User: Here are a 70-residue minibinder and its target, a chemotaxis phosphatase CheX-like domain-containing protein from a Deltaproteobacteria bacterium.

Starting binder: SVNLDWSGLEGIFDVDLVHRTGRKYDEIREALHREYGGDPRLEKEMLKASLRALIDDYLAQARAIKAANQ

Target: MSLRNSWGRNFQGMRDLIRQIFPEIMEKMFFMVPEELEGGTLMPRGDFVAEITLQGEREITVRILVPESLASAMAKNLLPDEEPSGERLKDILKELANMLGGNLIVSLGSGWKLGLPRVYEGVEAFGLIGGIEPALEYDIDGEPLAIYLEE

Folding the sequences together gives this model.
């Protein structure tokens, strides 16, 4: 059973932590300022799904839906004078997932472990988030980014 | 604080540069909050402008490090 409603205790606390942590990652590492959206977008635009699990008293999966254009902009902010390959974009998105998950683990405290990040694209990516309402949605320089939580 | 571990991209990132840039970011955010904290929208716009300057500085240093390693 998915616990994706806004009043659920574990997801309410996780949403609040992500609100504190995710913008700092984007600003500090990628020099981009996310603007939180009202939400409710059932089919946000995106090309990659970055995924990481948080393993403690339960298992929580965090997924990030990112358009290729945004991933490319993130990579270009870090890699001087290069056109990033698709593999390089996936590596950067794995690290975004790792940074978000790692900082969430620190805030959740002892007894929580971080899984390995993964990145999906195409039909596989949409299969992971299709029909699911995002926990949080952002605008970043005119590009959408959505964060999903699943137990 | 954010953990900046780029282990899969170590050949591209200089860890010391990332940490120095992160400290500059912290200083900028603190200063902007002190100056513009009463107007959150203006504070955010000033942060965006400051980050443009920070990225230019970061990329200049990253280029220099890359050139030195070739």
């Amino acid at each position: 059973m998915s616990l994706r409603n806004s009043w659920g205790r574990n997801f309410q606390g996780m949403r609040d932590l992500i609100r504190q942590i995710f913008p700092e990652i984007m600003e500090k590492m990628f020099f981009m300022v996310p603007e939180e959206l009202e939400g409710g977008t059932l089919m946000p635009r995106g090309d990659f799904v970055a995924e990481i699990t948080l393993q403690g008293e339960r298992e929580i999966t965090v997924r990030i839906l990112v358009p290729e254009s945004l991933a490319s902009a993130m990579a270009k902010n870090l890699l001087p004078d290069e056109e990033p390959s698709g593999e390089r974009l996936k590596d950067i998105l794995k690290e975004l997932a790792n940074m978000l998950g790692g900082n969430l683990i620190v805030s959740l405290g002892s007894g929580w472990k971080l899984g390995l990040p993964r990145v999906y694209e195409g039909v596989e990516a949409f299969g992971l988030i299709g029909g699911i309402e995002p926990a949080l949605e952002y605008d970043i320089d005119g590009e959408p980014l959505a964060i999903y939580l699943e137990e | 604080s954010v953990n900046l571990d780029w282990s899969g991209l170590e050949g591209i990132f200089d860890v010391d540069l990332v940490h120095r840039t992160g400290r500059k970011y912290d200083e900028i955010r603190e200063a902007l909050h002190r100056e513009y904290g009463g107007d959150p929208r203006l504070e955010k716009e000033m942060l965006k402008a400051s980050l443009r300057a920070l990225i230019d500085d970061y990329l200049a240093q990253a280029r220099a490090i890359k050139a030195a390693n070739q």

How does the binder sit?

Model: Its second helix lies across target Val33, Phe31, Leu78 and Pro80, with salt bridges at both ends. Its first helix meets target Glu24, Glu27 and Lys28, while its opening loop reaches target Met29 and Met99. All structures and binding effects here are computed, not measured.

User: That is our reference. Binder Tyr58 touches target Phe31 and Leu78, and binder Arg63 meets target Pro80 and pairs with Asp81. What would you expect Y58L+R63I to do to binding?

Model: It is predicted to weaken it greatly. Binder Leu58 reaches only target Phe31, and the isoleucine finds no lasting partner. Lost packing and lost charge pairing could both contribute.

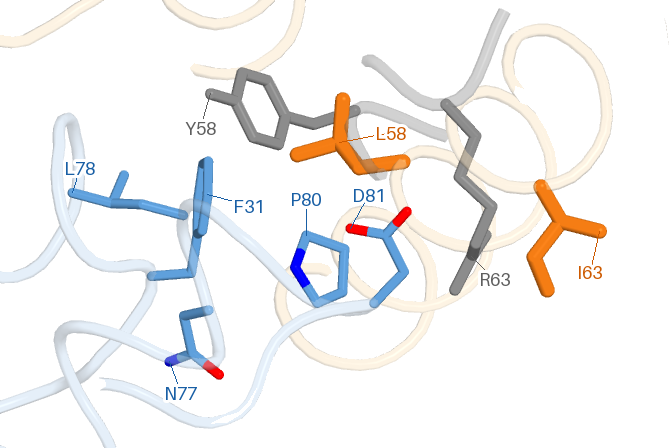
Y58L+R63I near target Phe31, Leu78 and Asp81, with old side chains gray, new ones orange and target residues blue. Throughout, dashed lines are the polar contacts of just the one model drawn; the text follows the consensus of the predictions, so the two can differ.

User: I only have budget for improvements. Does Y58L+R63K, replacing the same two residues, qualify?

Model: It doesn't; predicted binding drops steeply. The leucine again misses target Leu78, and the lysine, though positive, fails to hold target Asp81, perhaps because it lacks arginine's reach.

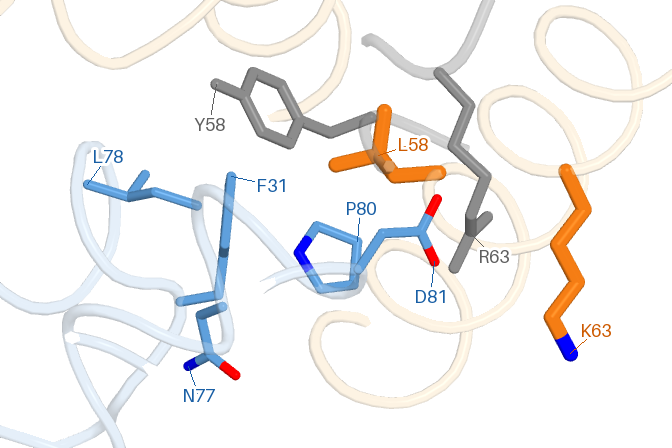
Y58L+R63K beside target Phe31, Leu78, Pro80 and Asp81.

User: Binder Lys48 rests on target Val33 and forms a salt bridge with Glu35. Rate K48V: helps, hurts, or neutral?

Model: Hurts, in the prediction. Valine still touches target Val33 but cannot pair with Glu35, the likely cost. The bridge from binder Lys66 to target Glu82 also goes.

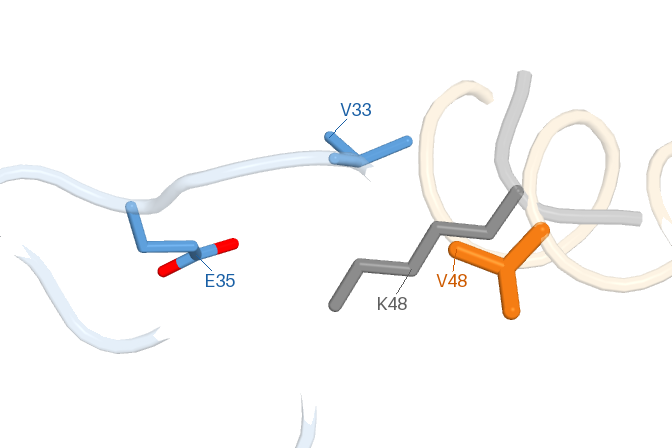
K48V beside target Val33 and Glu35.

User: Binder Asn3 grazes target Asn103, and binder Leu54 lies against target Phe31. Does N3L+L54T do anything to binding at all?

Model: Yes, it weakens modelled binding. Binder Leu3 gains a backbone hydrogen bond to target Asn103, and the threonine still meets target Phe31. However, binder Tyr58 loses its packing, which may outweigh the gain.

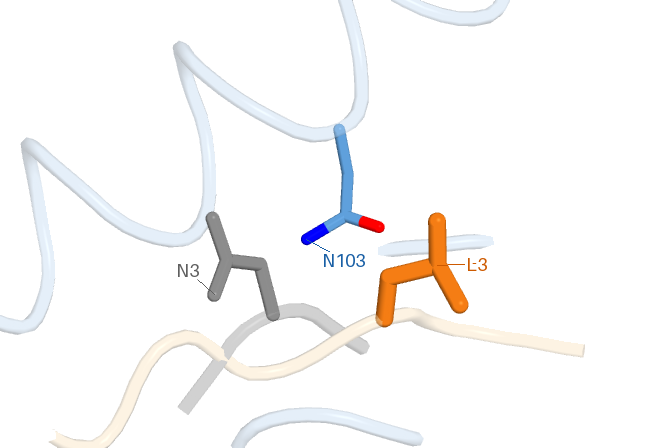
N3L beside target Asn103.

User: Back to binder Tyr58, which spans target Phe31 and Leu78. Is complex formation favoured or disfavoured by Y58I alone?

Model: Strongly disfavoured, as computed. Isoleucine, like leucine, keeps target Phe31 but loses Leu78. This single mutation suggests that spanning both takes the longer aromatic side chain.

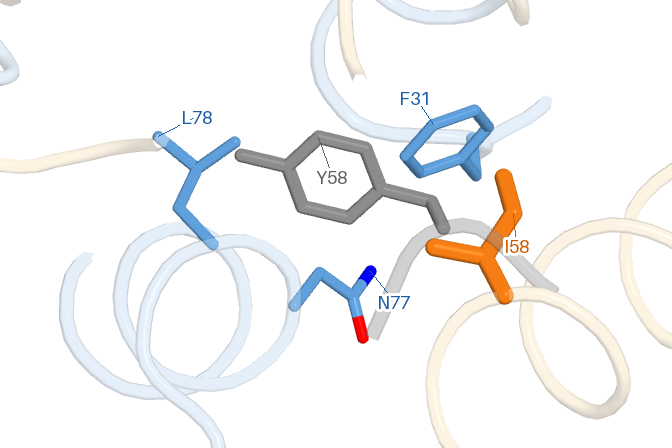
Y58I near target Phe31, Asn77 and Leu78.

User: Binder Tyr25 hydrogen-bonds to target Glu27 and leans on Lys28, while binder Leu47 covers target Val33. Does Y25M+L47D weaken the interaction?

Model: Yes, the predicted interaction is far weaker. No reliable bound arrangement emerges, so the new contacts are unknown. Removing a hydrogen bond and putting an acid against a nonpolar patch are both plausible causes.

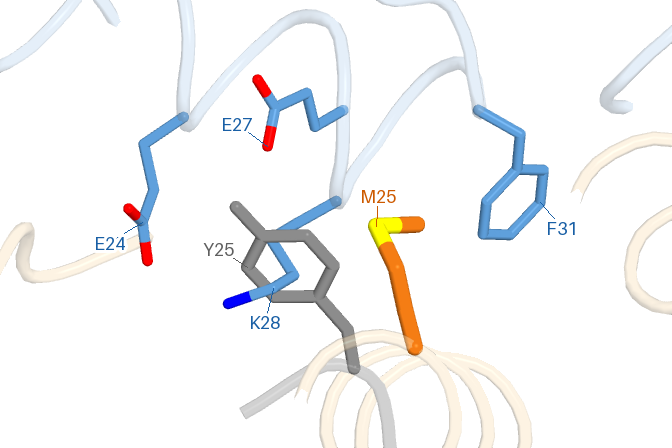
The Y25M site with target Glu24, Glu27, Lys28 and Phe31.

User: Binder Asn3 skims target Asn103, and binder Lys48 holds target Val33 and Glu35. What would you expect from N3M+K48S?

Model: I would expect much weaker binding. Methionine hardly engages target Asn103, and serine keeps neither of the lysine's partners. That fits K48V, though this round cannot separate its two mutations.

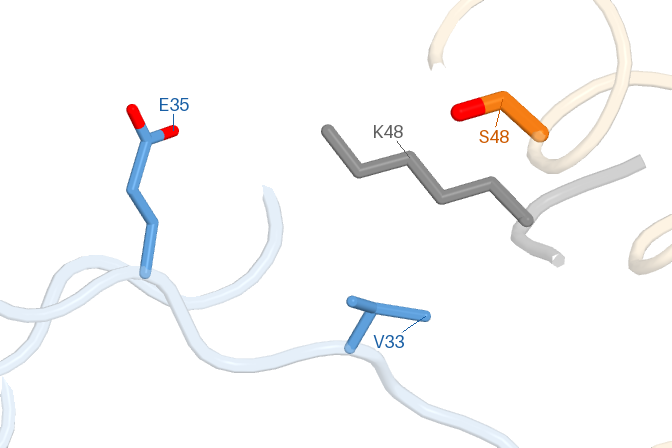
K48S beside target Val33 and Glu35.

User: Binder Ser1 brushes target Glu24. Binder Asp26 sits near that same acid and pairs with target Lys28. Does S1T+D26Y qualify for my budget?

Model: It doesn't; computed binding falls sharply. Threonine makes no stable contact, and tyrosine touches target Lys28 without the salt bridge. The binder's second helix also loses contacts around target Pro80. Easing the repulsion apparently cannot repay these losses.

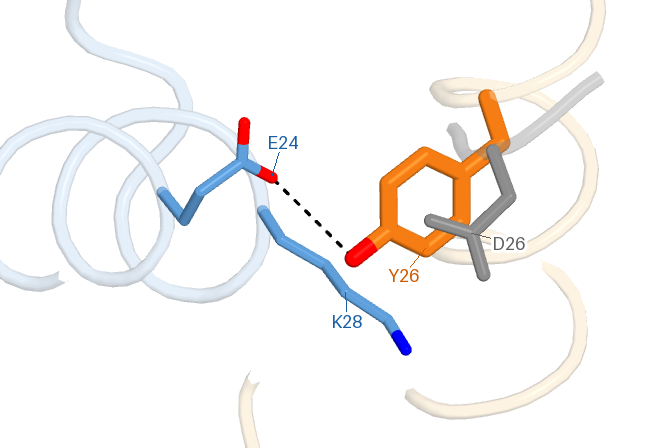
D26Y beside target Glu24 and Lys28.

User: In the binder's loop, Phe13 touches target Met29 and Leu78. In its first helix, Gly22 scarcely reaches target Lys28. How do you rate F13L+G22K?

Model: About neutral in the prediction, so the reference stays. Leucine keeps only target Leu78, while the new lysine lies against target Lys28. Gains and losses may cancel.

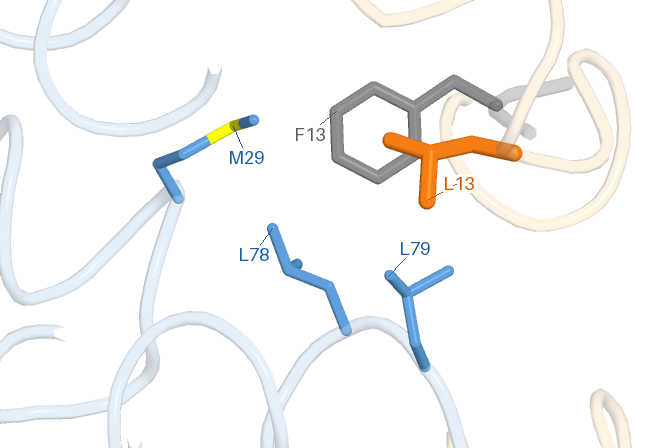
F13L near target Met29, Leu78 and Leu79.

User: Binder Trp6, also in the loop, rests on target Met29 and Met99. Does W6R do anything to binding?

Model: Yes, it strengthens predicted binding and becomes the reference. Arginine gives up both methionines but makes a backbone hydrogen bond to target Asn98. Binder Ser1 gains hydrogen bonds to target Glu24 and Lys28, and binder Val2 a backbone bond to target Glu24. The benefit probably comes from the loop resettling, since the arginine forms no salt bridge.

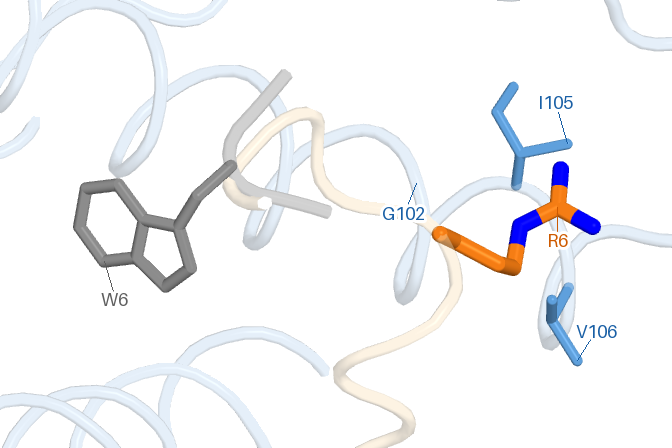
W6R near target Gly102, Ile105 and Val106, with the old binder overlaid on the new pose.

User: With W6R in place, binder Tyr25 lies across target Glu24, Glu27 and Lys28, hydrogen-bonding to Glu27. Does Y25G favour or disfavour the complex?

Model: The modelled complex is heavily disfavoured. Glycine keeps none of those contacts, and the binder's N-terminus loses hydrogen bonds too. The ring likely anchors this region, and glycine may also loosen the helix.

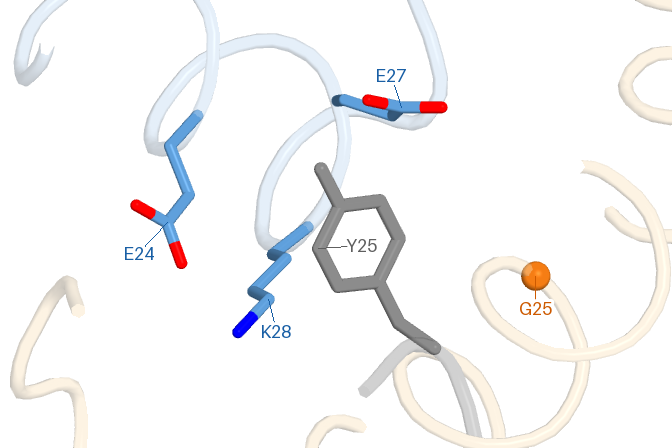
Y25G beside target Glu24, Glu27 and Lys28.

User: Binder Leu47 now touches target Glu27 and Val33, and binder Lys48 still holds target Val33 and Glu35. Does L47R+K48Y weaken the interaction?

Model: Yes, by a wide predicted margin. Arginine pairs with target Glu27 but leaves Val33, while tyrosine keeps target Val33 but loses Glu35. The new salt bridge seems unable to replace what is lost, which includes hydrogen bonds from the binder's N-terminus.

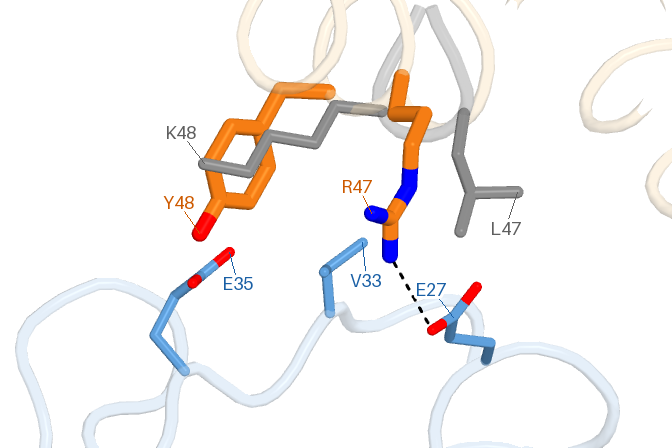
L47R+K48Y near target Glu27, Val33 and Glu35.

User: On the second helix, binder Ile55 meets target Phe31 and Asn77, and binder Leu59 meets target Pro80. Does I55K+L59Q qualify as an improvement?

Model: It qualifies; predicted binding goes up, and both mutations join W6R in the reference. Lysine retains the isoleucine's partners. Glutamine keeps target Pro80 and adds a hydrogen bond to the backbone of target Asn77. That bond may explain the gain, but neither mutation is tested alone.

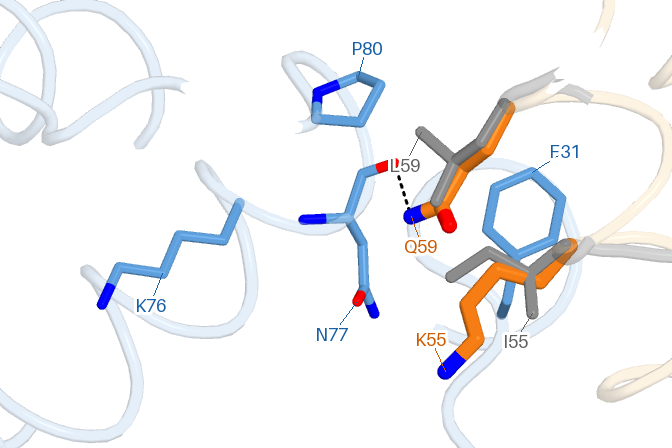
I55K+L59Q near target Phe31, Lys76, Asn77 and Pro80.

User: Binder Leu9, in the loop, leans on target Glu95, and binder Lys55 on target Phe31 and Asn77. Any expected effect from L9S+K55R, enough to earn a place in my budget?

Model: No; computed binding is roughly flat, and the reference stands. Arginine packs as lysine does, and serine makes a backbone hydrogen bond to target Glu95. Backbone bonds from binder Arg6 and Gly8 disappear, possibly offsetting it.

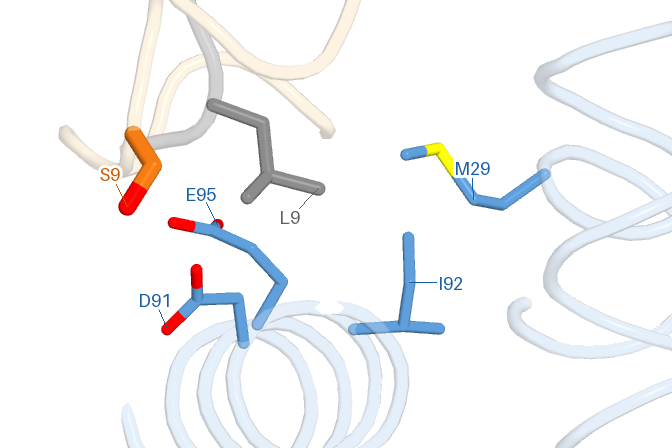
L9S near target Met29, Asp91, Ile92 and Glu95.

User: Binder Leu51 sits against target Glu27 and Phe31, a turn from binder Lys55 on target Phe31 and Asn77. Does L51K+K55M help, hurt, or neither?

Model: It hurts predicted binding badly. Methionine keeps the same partners, while binder Lys51 touches target Phe31 and Met32 and pairs with target Asp141. The contacts do not readily explain so large a drop, though partly burying a charge could be costly.

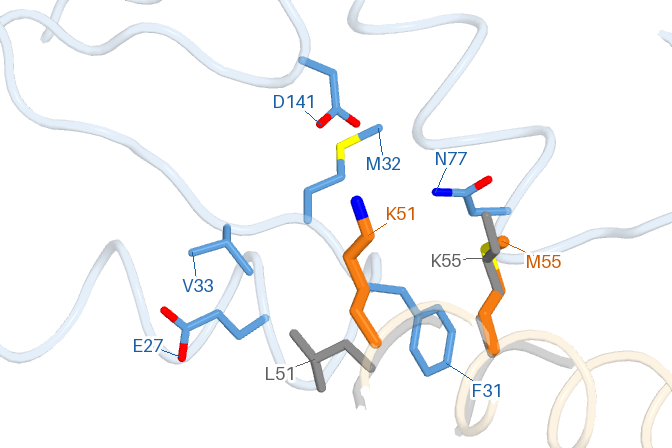
L51K+K55M near target Phe31, Met32, Asn77 and Asp141.

User: Binder Val2 nestles against target Ile21, Glu24 and Ile25, with backbone bonds to target Glu24 and Lys28. Binder Arg29 pairs with target Glu27. Does V2Q+R29N do anything at all?

Model: Not really; it is predicted to be about neutral, and the reference stays. Neither new residue holds a contact, and other loop hydrogen bonds vanish. The contacts leave this tolerance unexplained.

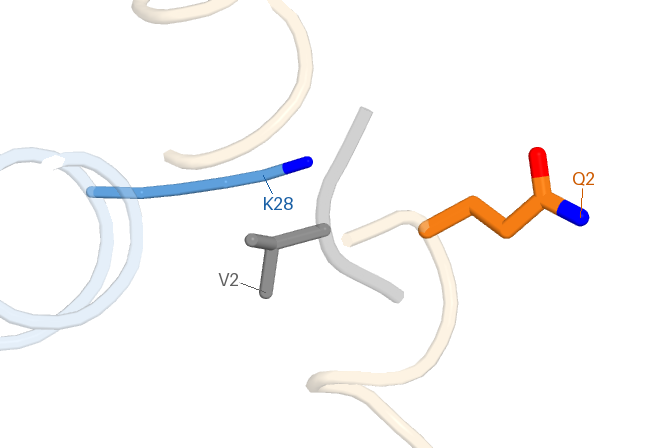
V2Q near target Lys28, with the old binder overlaid on the new pose.

User: Which design ranks best overall?

Model: The one carrying W6R+I55K+L59Q. It is predicted to bind far better than the start, with a confidently modelled interface.

Final binder: SVNLDRSGLEGIFDVDLVHRTGRKYDEIREALHREYGGDPRLEKEMLKASLRALKDDYQAQARAIKAANQ

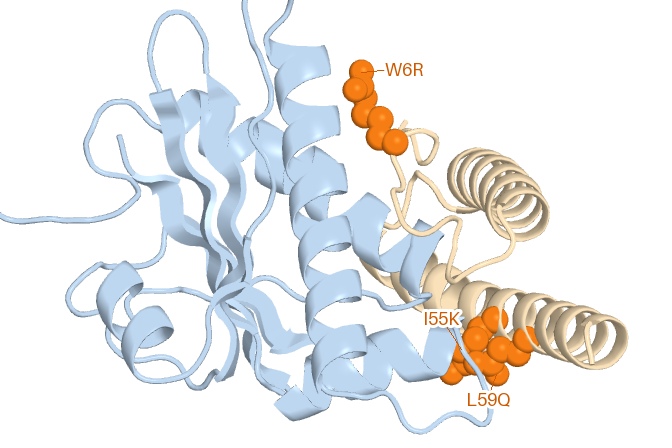
The final complex, with the target pale blue, the binder pale orange and side chains that differ from the start as orange spheres.

User: What does this target want from a binder?

Model: The predictions favour two aromatic anchors: binder Tyr58 across target Phe31 and Leu78, and binder Tyr25 against target Glu27 and Lys28. They also favour a positive side chain at binder position 48, facing target Glu35, and arginine over tryptophan at binder position 6.

Paired mutations give less certain support for long side chains such as lysine or arginine at binder position 55, with a hydrogen-bond donor at 59 for the target backbone. They also suggest keeping the binder's nonpolar Leu47, Leu51 and Leu54 and its charged Asp26 and Arg63. Binder positions 2, 9, 13, 22 and 29 appear more forgiving.

Avoid shrinking the tyrosines or giving up the bridge to target Glu35, and do not assume that a new salt bridge will repay disturbed packing.